The target is the bacterial peptide methionine sulfoxide reductase MsrB.

Target sequence: MAALLAAACHSGGTSGGQALNRADSSRQKEGAMKFRVTKSDEEWKEELTPEQFEVTRRKGTERPFSGKYWNNHDTGAYLCVACGESLFSSETKFGSGTGWPSFWAPIGEANVLKSSDSSLGMERTEVMCSRCGAHLGHLFDDGPEPTGLRYCINSAALKFVKK

Starting minibinder sequence: DRERRRRLFRPLRAIAMAILRRLEALEQREERSADAGSAAGKRRIREIRRRKGAVIDALQAMYVLLIQQ

Modelled complex:
Amino acid sequence: MAALLAAACHSGGTSGGQALNRADSSRQKEGAMKFRVTKSDEEWKEELTPEQFEVTRRKGTERPFSGKYWNNHDTGAYLCVACGESLFSSETKFGSGTGWPSFWAPIGEANVLKSSDSSLGMERTEVMCSRCGAHLGHLFDDGPEPTGLRYCINSAALKFVKK
Amino acid sequence: DRERRRRLFRPLRAIAMAILRRLEALEQREERSADAGSAAGKRRIREIRRRKGAVIDALQAMYVLLIQQ
Repeated sequence: MAALLAAACHSGGTSGGQALNRADSSRQKEGAMKFRVTKSDEEWKEELTPEQFEVTRRKGTERPFSGKYWNNHDTGAYLCVACGESLFSSETKFGSGTGWPSFWAPIGEANVLKSSDSSLGMERTEVMCSRCGAHLGHLFDDGPEPTGLRYCINSAALKFVKK
Repeated sequence: DRERRRRLFRPLRAIAMAILRRLEALEQREERSADAGSAAGKRRIREIRRRKGAVIDALQAMYVLLIQQ
């Protein structure tokens, strides 16, 4: 059931560069994801640490147990480190034992996007920030109630706001 | 030594993929069983999914440590 919905929601991986209508010579990739926040790699590199850039813009993964939030139990919200979109709440965070922060649901379904990912030679569901397309991590169906889902997210993609 | 780390990673990936194929076959078999919708059937499917997730997480960790720097 969840696998069919993830496949149906696939729209990532196509071009998204927001050159607006002013650059009509680049009309390839018209089925691409469009994001509300679009910046060049150079602009992102000025705003993000190298690790944050590698994770959010190059689909890297932080070392397990190395990030700020795998063992964070404070009450608050987790925002996209790149654009500030609200992504996850402490209320859905759980201890997965994986070395990465894990959530059984996002703050809102519209705040994240899901895409097919066949890296590592297997099918996984990538999770991205819906506002800027930042890579966040992956979605699994081995999570706890009430959703049965596990959003396995890089700390380097998040900024925690304590409440 | 990047080349040595890649030579270590390849067989680990092959083993993980073999385990995952077996777990996927078991999952599909359980999903087709007459009692897949029962509490017991759902528990068996959930356990298979947890085992798949653990293998994938381990492979991702090894990729980060051996390949990604």

All structures and binding effects described here are model predictions, and experiments might show something different.

The first trial changes valine 64 to phenylalanine in the binder's second helix. The binder bearing this substitution is predicted to engage the target far less tightly than its parent, the starting design. Val64 packs against Thr61 and Arg63 in a target loop, whereas the variant cannot be placed on the target with confidence. The likely reason is that a space suited to a small branched side chain has no room for an aromatic ring. Valine stays.

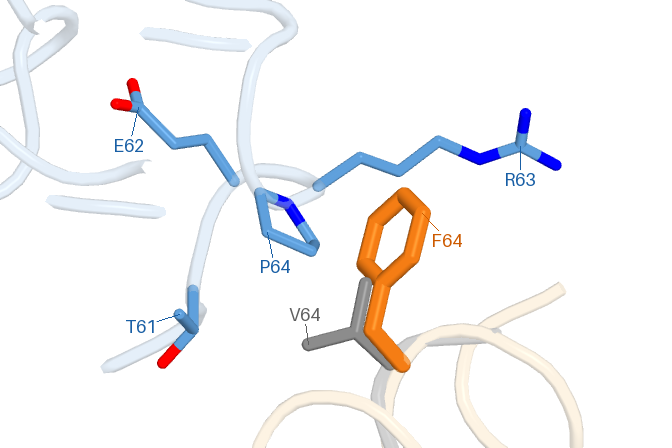
Valine 64 to phenylalanine, overlaid on the parent's pose near target Thr61, Glu62, Arg63 and Pro64, with the old side chain gray, the new one orange and target residues blue. Throughout, dashed lines are the polar contacts of just the one model drawn; the discussion ignores those that don't recur across predictions.

If the binder takes on leucine 65 to tyrosine, one position along, its engagement with the target is expected to be enhanced. Leu65 packs only on target Arg63, while Tyr65 also reaches Pro64, and the binder's pose shifts. A flat aromatic ring can lie against both an arginine side chain and a proline ring, so broader coverage of this loop plausibly explains the gain. This variant becomes the parent.

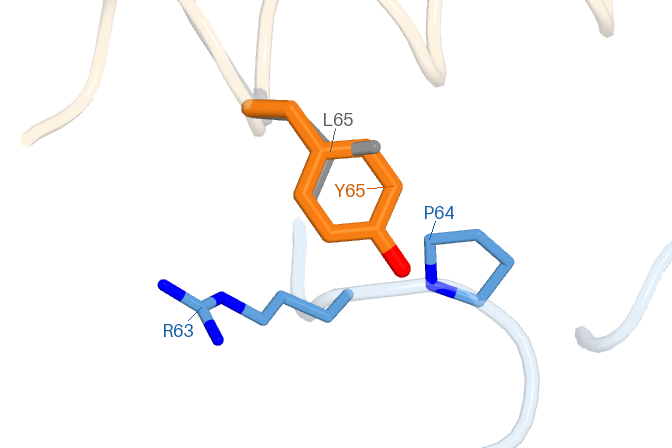
Leucine 65 to tyrosine beside target Arg63 and Pro64, with the old binder overlaid on the new pose.

As a result of changing glutamate 24 to aspartate in the binder's first helix, predicted affinity is neither gained nor lost. The pose moves, but neither residue holds a steady contact with the target, so shortening the acidic side chain seems to cost nothing. The parent is unchanged.

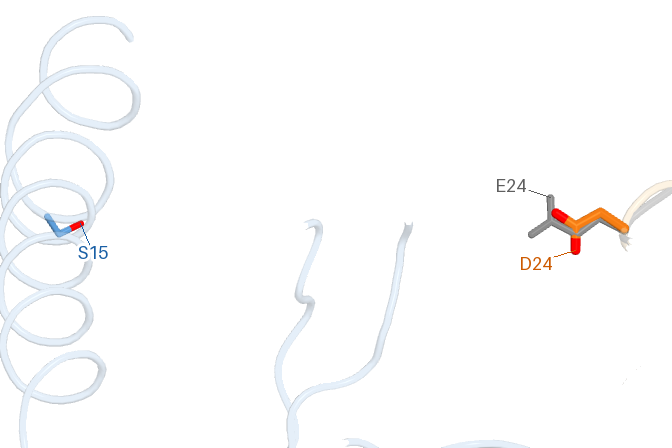
Glutamate 24 to aspartate, with target Ser15.

Changing arginine 49 to glutamate in the second helix sends predicted binding sharply down from the parent. Arg49 packs on target Asp141 and Asp142, forms a salt bridge with Asp141, and makes a backbone-to-backbone hydrogen bond with Gly13. Glu49 only grazes the two aspartates. Placing a negative charge against an acidic loop probably turns attraction into repulsion.

In the shifted pose, binder Gln60 gains a hydrogen bond to target Thr61, and binder Glu27 no longer sits near the like charge of Asp141. These apparent benefits do not make up the loss, and arginine stays.

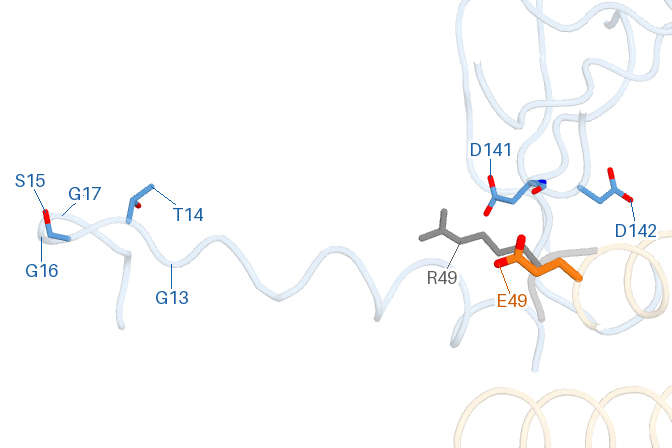
Arginine 49 to glutamate, with target Asp141, Asp142 and the stretch from Gly13 to Gly17.

With arginine 51 changed to methionine, also in the second helix, the variant's computed affinity is maintained. Arg51 packs on His10 and Ser11 near the target's N-terminus, while Met51 finds no lasting partner and the pose shifts. Those contacts appear to contribute little. The substitution is not carried forward.

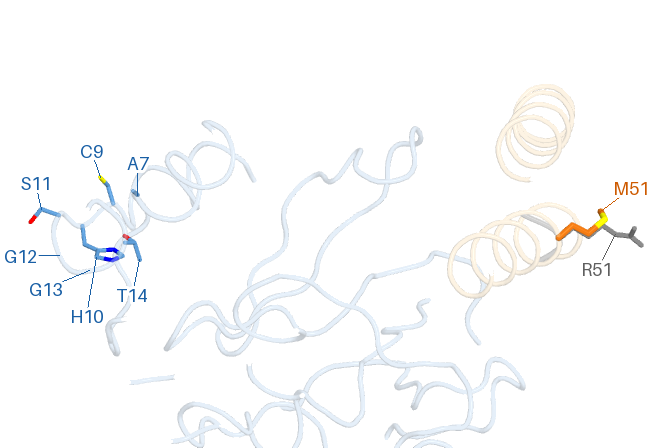
Arginine 51 to methionine, with target residues including His10 and Ser11.

The binder bearing leucine 23 to methionine is predicted to engage the target about as tightly as the parent does. Neither side chain at this first-helix position touches the target consistently, and exchanging one nonpolar residue for another of similar size is a mild change. Leucine is kept.

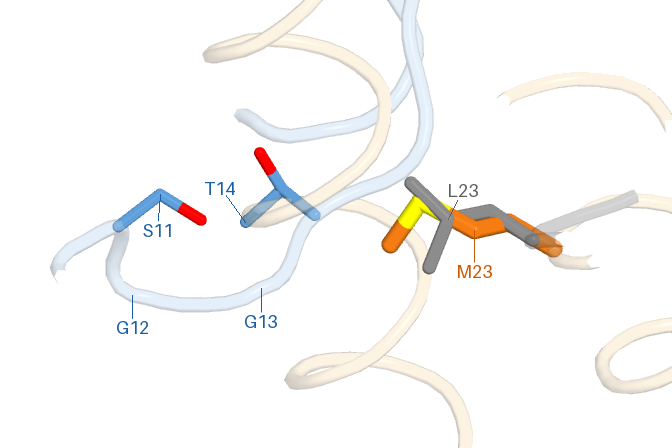
Leucine 23 to methionine, with target Ser11 through Thr14.

If the binder takes on arginine 49 to threonine, its engagement is expected to be severely impaired. Thr49 still packs on target Asp141 and Asp142, but the salt bridge and the backbone hydrogen bond to Gly13 are gone. Binder Glu27 again loses its proximity to Asp141, without rescuing the design.

Threonine is neutral, so repulsion cannot account for both results at this position. Taken together, they suggest that the acidic loop needs a long, positively charged partner and that packing alone is insufficient. Arg49 remains.

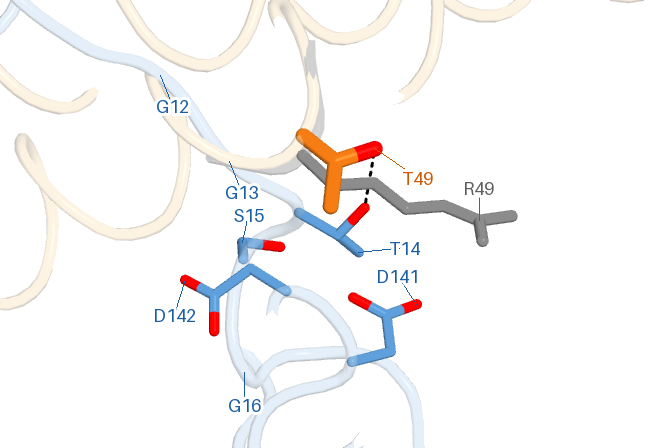
Arginine 49 to threonine, with target residues including Gly13, Asp141 and Asp142.

As a result of changing glycine 53 to alanine, a turn further along the second helix, predicted affinity is lost. Gly53 lies in faint contact with target Phe140, Asp142 and Arg150. Ala53 packs on Asp142, and binder Ile56 picks up a contact with Arg124.

The added contacts do not explain the decline. One possibility is that the helix passes so close to the target here that even a methyl group disturbs its seating. Glycine is retained.

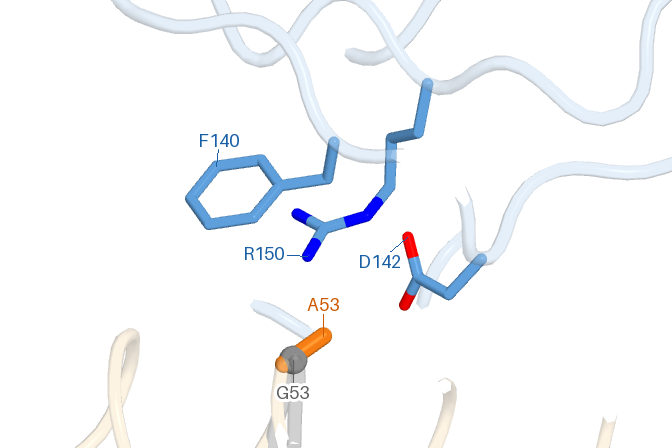
Glycine 53 to alanine, with target Phe140, Asp142 and Arg150.

Changing the neighbouring lysine 52 to arginine leaves predicted binding level with the parent. Lys52 packs on target Thr14. Arg52 instead packs on Ser15, hydrogen bonds to its backbone and forms a salt bridge with Asp141. The richer contacts bring no clear benefit, perhaps because binder Arg49 already pairs with that aspartate. The parent keeps its lysine.

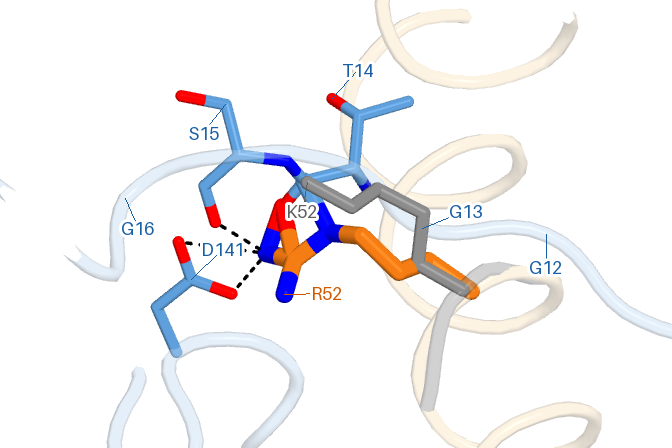
Lysine 52 to arginine, with target residues including Thr14, Ser15 and Asp141.

With isoleucine 56 changed to lysine in the second helix, the variant's computed affinity increases. Ile56 packs on target Met122 and Phe140. Lys56 keeps both contacts and adds a hydrogen bond to the backbone of Glu123. The pose shifts, and binder Leu59 now packs on Met122 too.

Lysine can serve two purposes: its hydrocarbon stem covers nonpolar surface, while its amino tip can reach a backbone carbonyl. That combination, perhaps helped by the Leu59 contact, likely accounts for the gain. This variant, carrying Lys56 and Tyr65, becomes the parent.

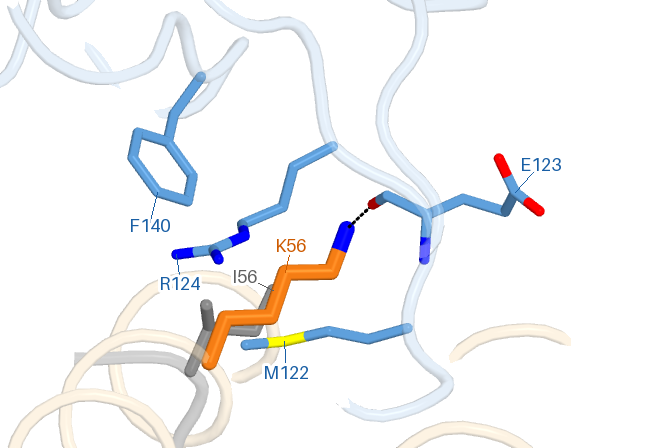
Isoleucine 56 to lysine, with target Met122, Glu123, Arg124 and Phe140.

The binder bearing arginine 49 to lysine is predicted to engage the target about as tightly as this new parent does. Lys49 reproduces both the packing on target Asp141 and Asp142 and the salt bridge with Asp141. Set beside glutamate and threonine, this supports the idea that reach and positive charge matter more than arginine's particular shape. With nothing gained, arginine stays.

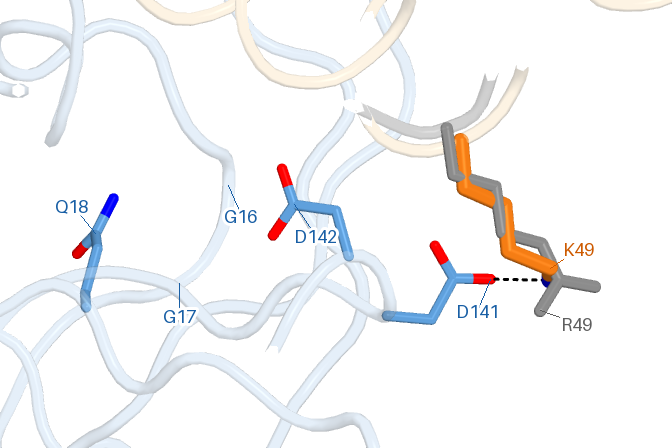
Arginine 49 to lysine, with target residues including Asp141 and Asp142.

If the binder takes on proline 11 to arginine in its first helix, engagement is expected to be preserved. Neither residue makes a steady target contact. The pose shifts and binder Arg49 stops packing on target Asp142, which suggests that this particular contact is dispensable. The substitution is set aside.

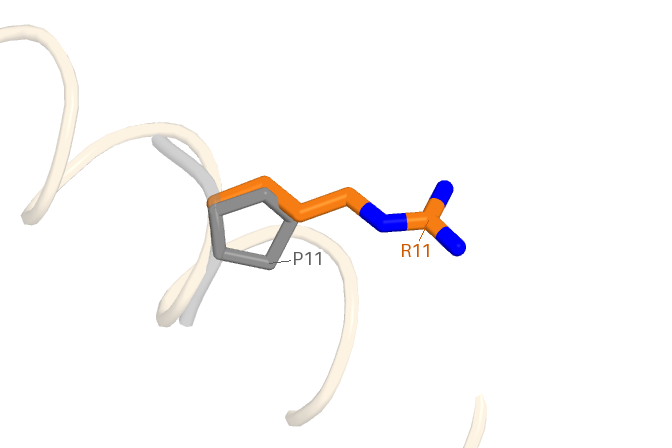
Proline 11 to arginine, with no target residue close enough to be drawn.

As a result of changing methionine 62 to phenylalanine in the second helix, predicted affinity is neither gained nor lost. Met62 packs on the target's Met1, but in the shifted pose Phe62 has no stable contact. Chain ends are often mobile, which may be why touching this one counts for little. Methionine is kept.

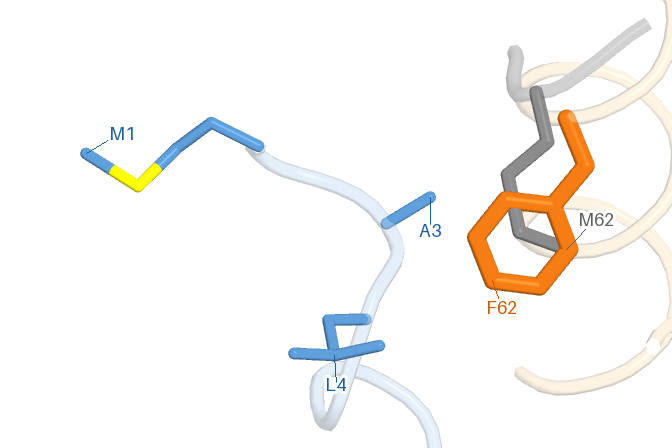
Methionine 62 to phenylalanine, with target Met1, Ala3 and Leu4.

Changing arginine 44 to alanine, earlier in the same helix, leaves predicted binding flat against the parent. Neither residue has a steady partner on the target. Unlike the charge at binder position 49, this one can apparently be removed freely, so a charge's value seems to depend on what it faces. The parent stands.

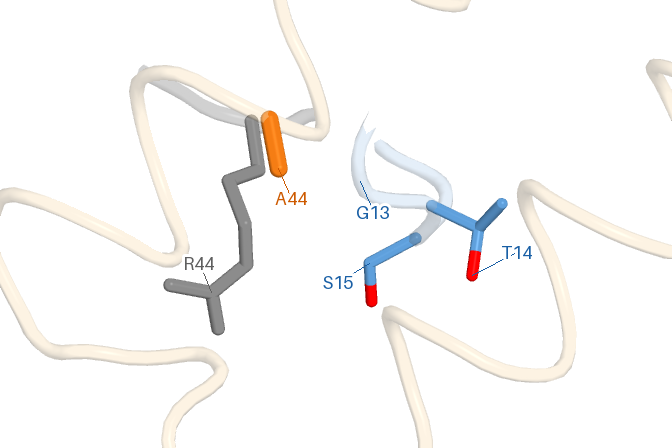
Arginine 44 to alanine, with target Gly13, Thr14 and Ser15.

With the adjacent isoleucine 45 changed to glutamine, the variant's computed affinity is maintained. Neither residue contacts the target steadily, but the pose shifts and binder Arg49 loses its salt bridge with target Asp141. This qualifies the lesson of position 49: a positive charge near the acidic loop may be enough without one fixed pairing. Isoleucine stays.

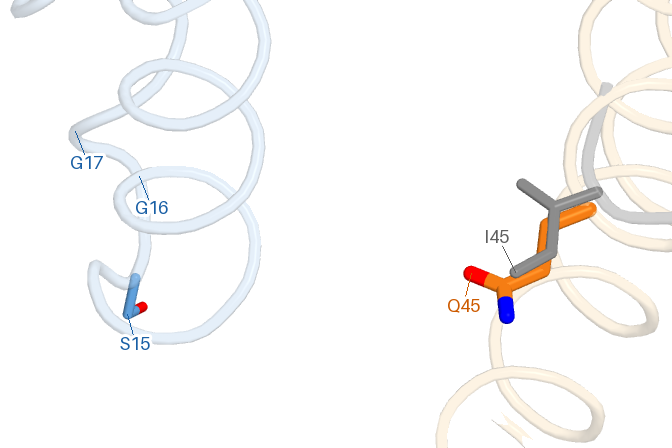
Isoleucine 45 to glutamine, with target Ser15, Gly16 and Gly17.

The binder bearing glutamate 30 to aspartate is predicted to hold the target about as tightly as the parent does. This first-helix substitution keeps the charge and shortens a side chain that has no lasting target contact in either form. It is not adopted.

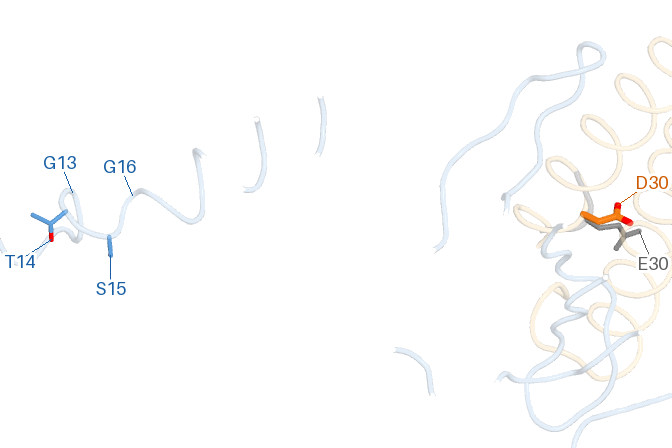
Glutamate 30 to aspartate, with target Gly13 through Gly16.

If the binder takes on glutamate 31 to alanine, engagement is expected to be preserved. Here the negative charge is removed altogether, but with no steady contact before or after, the interface seems indifferent to it. Glu31 remains.

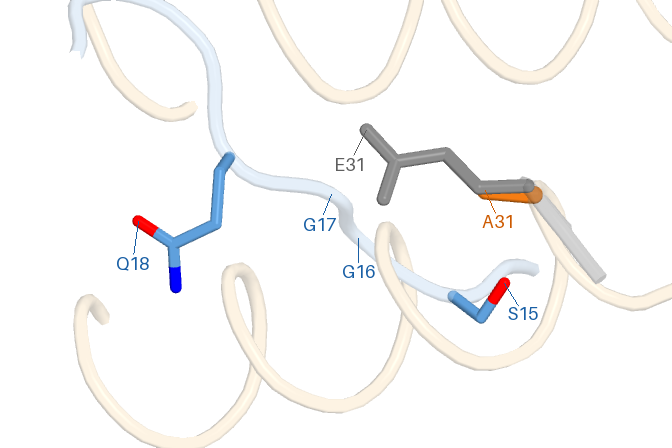
Glutamate 31 to alanine, with target Ser15 through Gln18.

As a result of changing arginine 29 to tyrosine in the first helix, predicted affinity is essentially unchanged. The pose shifts, yet neither residue settles against the target. An aromatic ring presumably helps only where it has a surface to lie on, as at binder position 65. Arginine is retained.

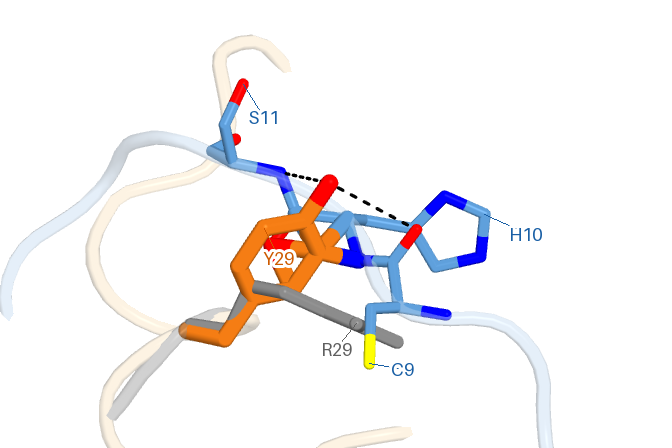
Arginine 29 to tyrosine near target Cys9, His10 and Ser11, with the old binder overlaid on the new pose.

Changing isoleucine 48 to threonine in the second helix leaves predicted binding level with the parent. Although it sits next to binder Arg49, this position makes no steady target contact with either side chain, which probably explains why a smaller, more polar residue is tolerated. The substitution is not carried forward.

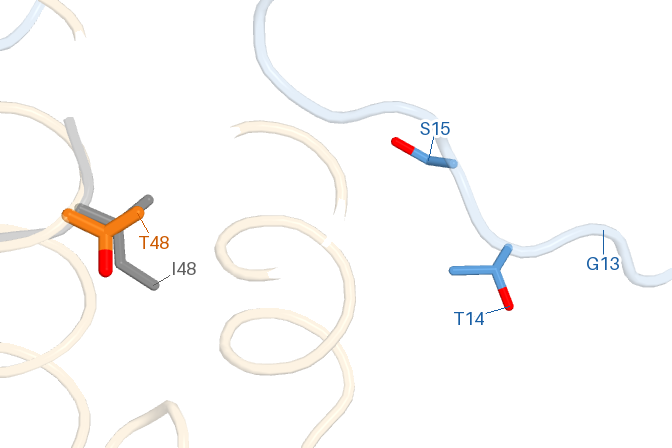
Isoleucine 48 to threonine, with target Gly13, Thr14 and Ser15.

The best design overall carries two substitutions, leucine 65 to tyrosine and isoleucine 56 to lysine. It is predicted to bind better than the starting design, and its interface is modelled with confidence.

Final sequence: DRERRRRLFRPLRAIAMAILRRLEALEQREERSADAGSAAGKRRIREIRRRKGAVKDALQAMYVYLIQQ

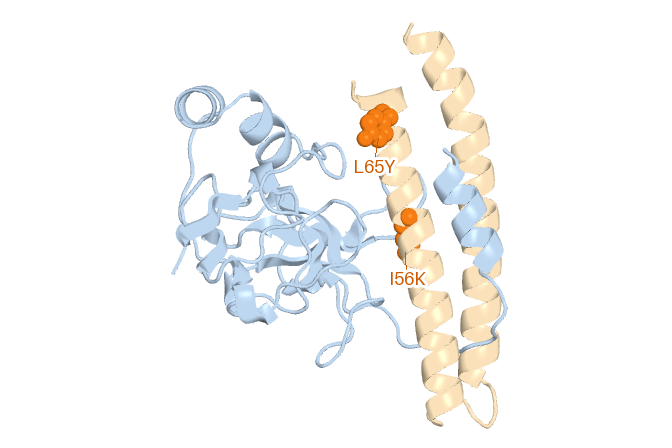
The whole final complex, with the target pale blue, the binder pale orange and the side chains that differ from the start as orange spheres.

For this target, the predictions favor an interface carried mainly by the binder's second helix. Position 49 wants arginine or lysine facing the target's Asp141 and Asp142. Position 53 does better with glycine than alanine. Position 56 benefits from lysine, which covers target Met122 and Phe140 while reaching the Glu123 backbone. At the target loop running from Thr61 to Pro64, the favored pairing is a compact valine at binder position 64 and an aromatic tyrosine at 65.

Other modelled contacts support this core, though no trial changes them directly. Binder Asp57 forms a salt bridge with target Arg150, Gln60 hydrogen bonds to Arg124, and both pack on Trp100. Binder Arg13, Met17, Leu59 and Tyr63 cover the target loop from Leu120 to Met122, and Gln68 hydrogen bonds to the Thr61 backbone. Binder Ala16, Ile19, Val55 and Ala58 surround target Leu4.

The predictions argue against an acidic or short neutral residue at binder position 49, added size at 53 and a bulky ring at 64. They show little to gain from the tested positions that lack steady target contact, and an extra contact does not by itself mean tighter predicted binding.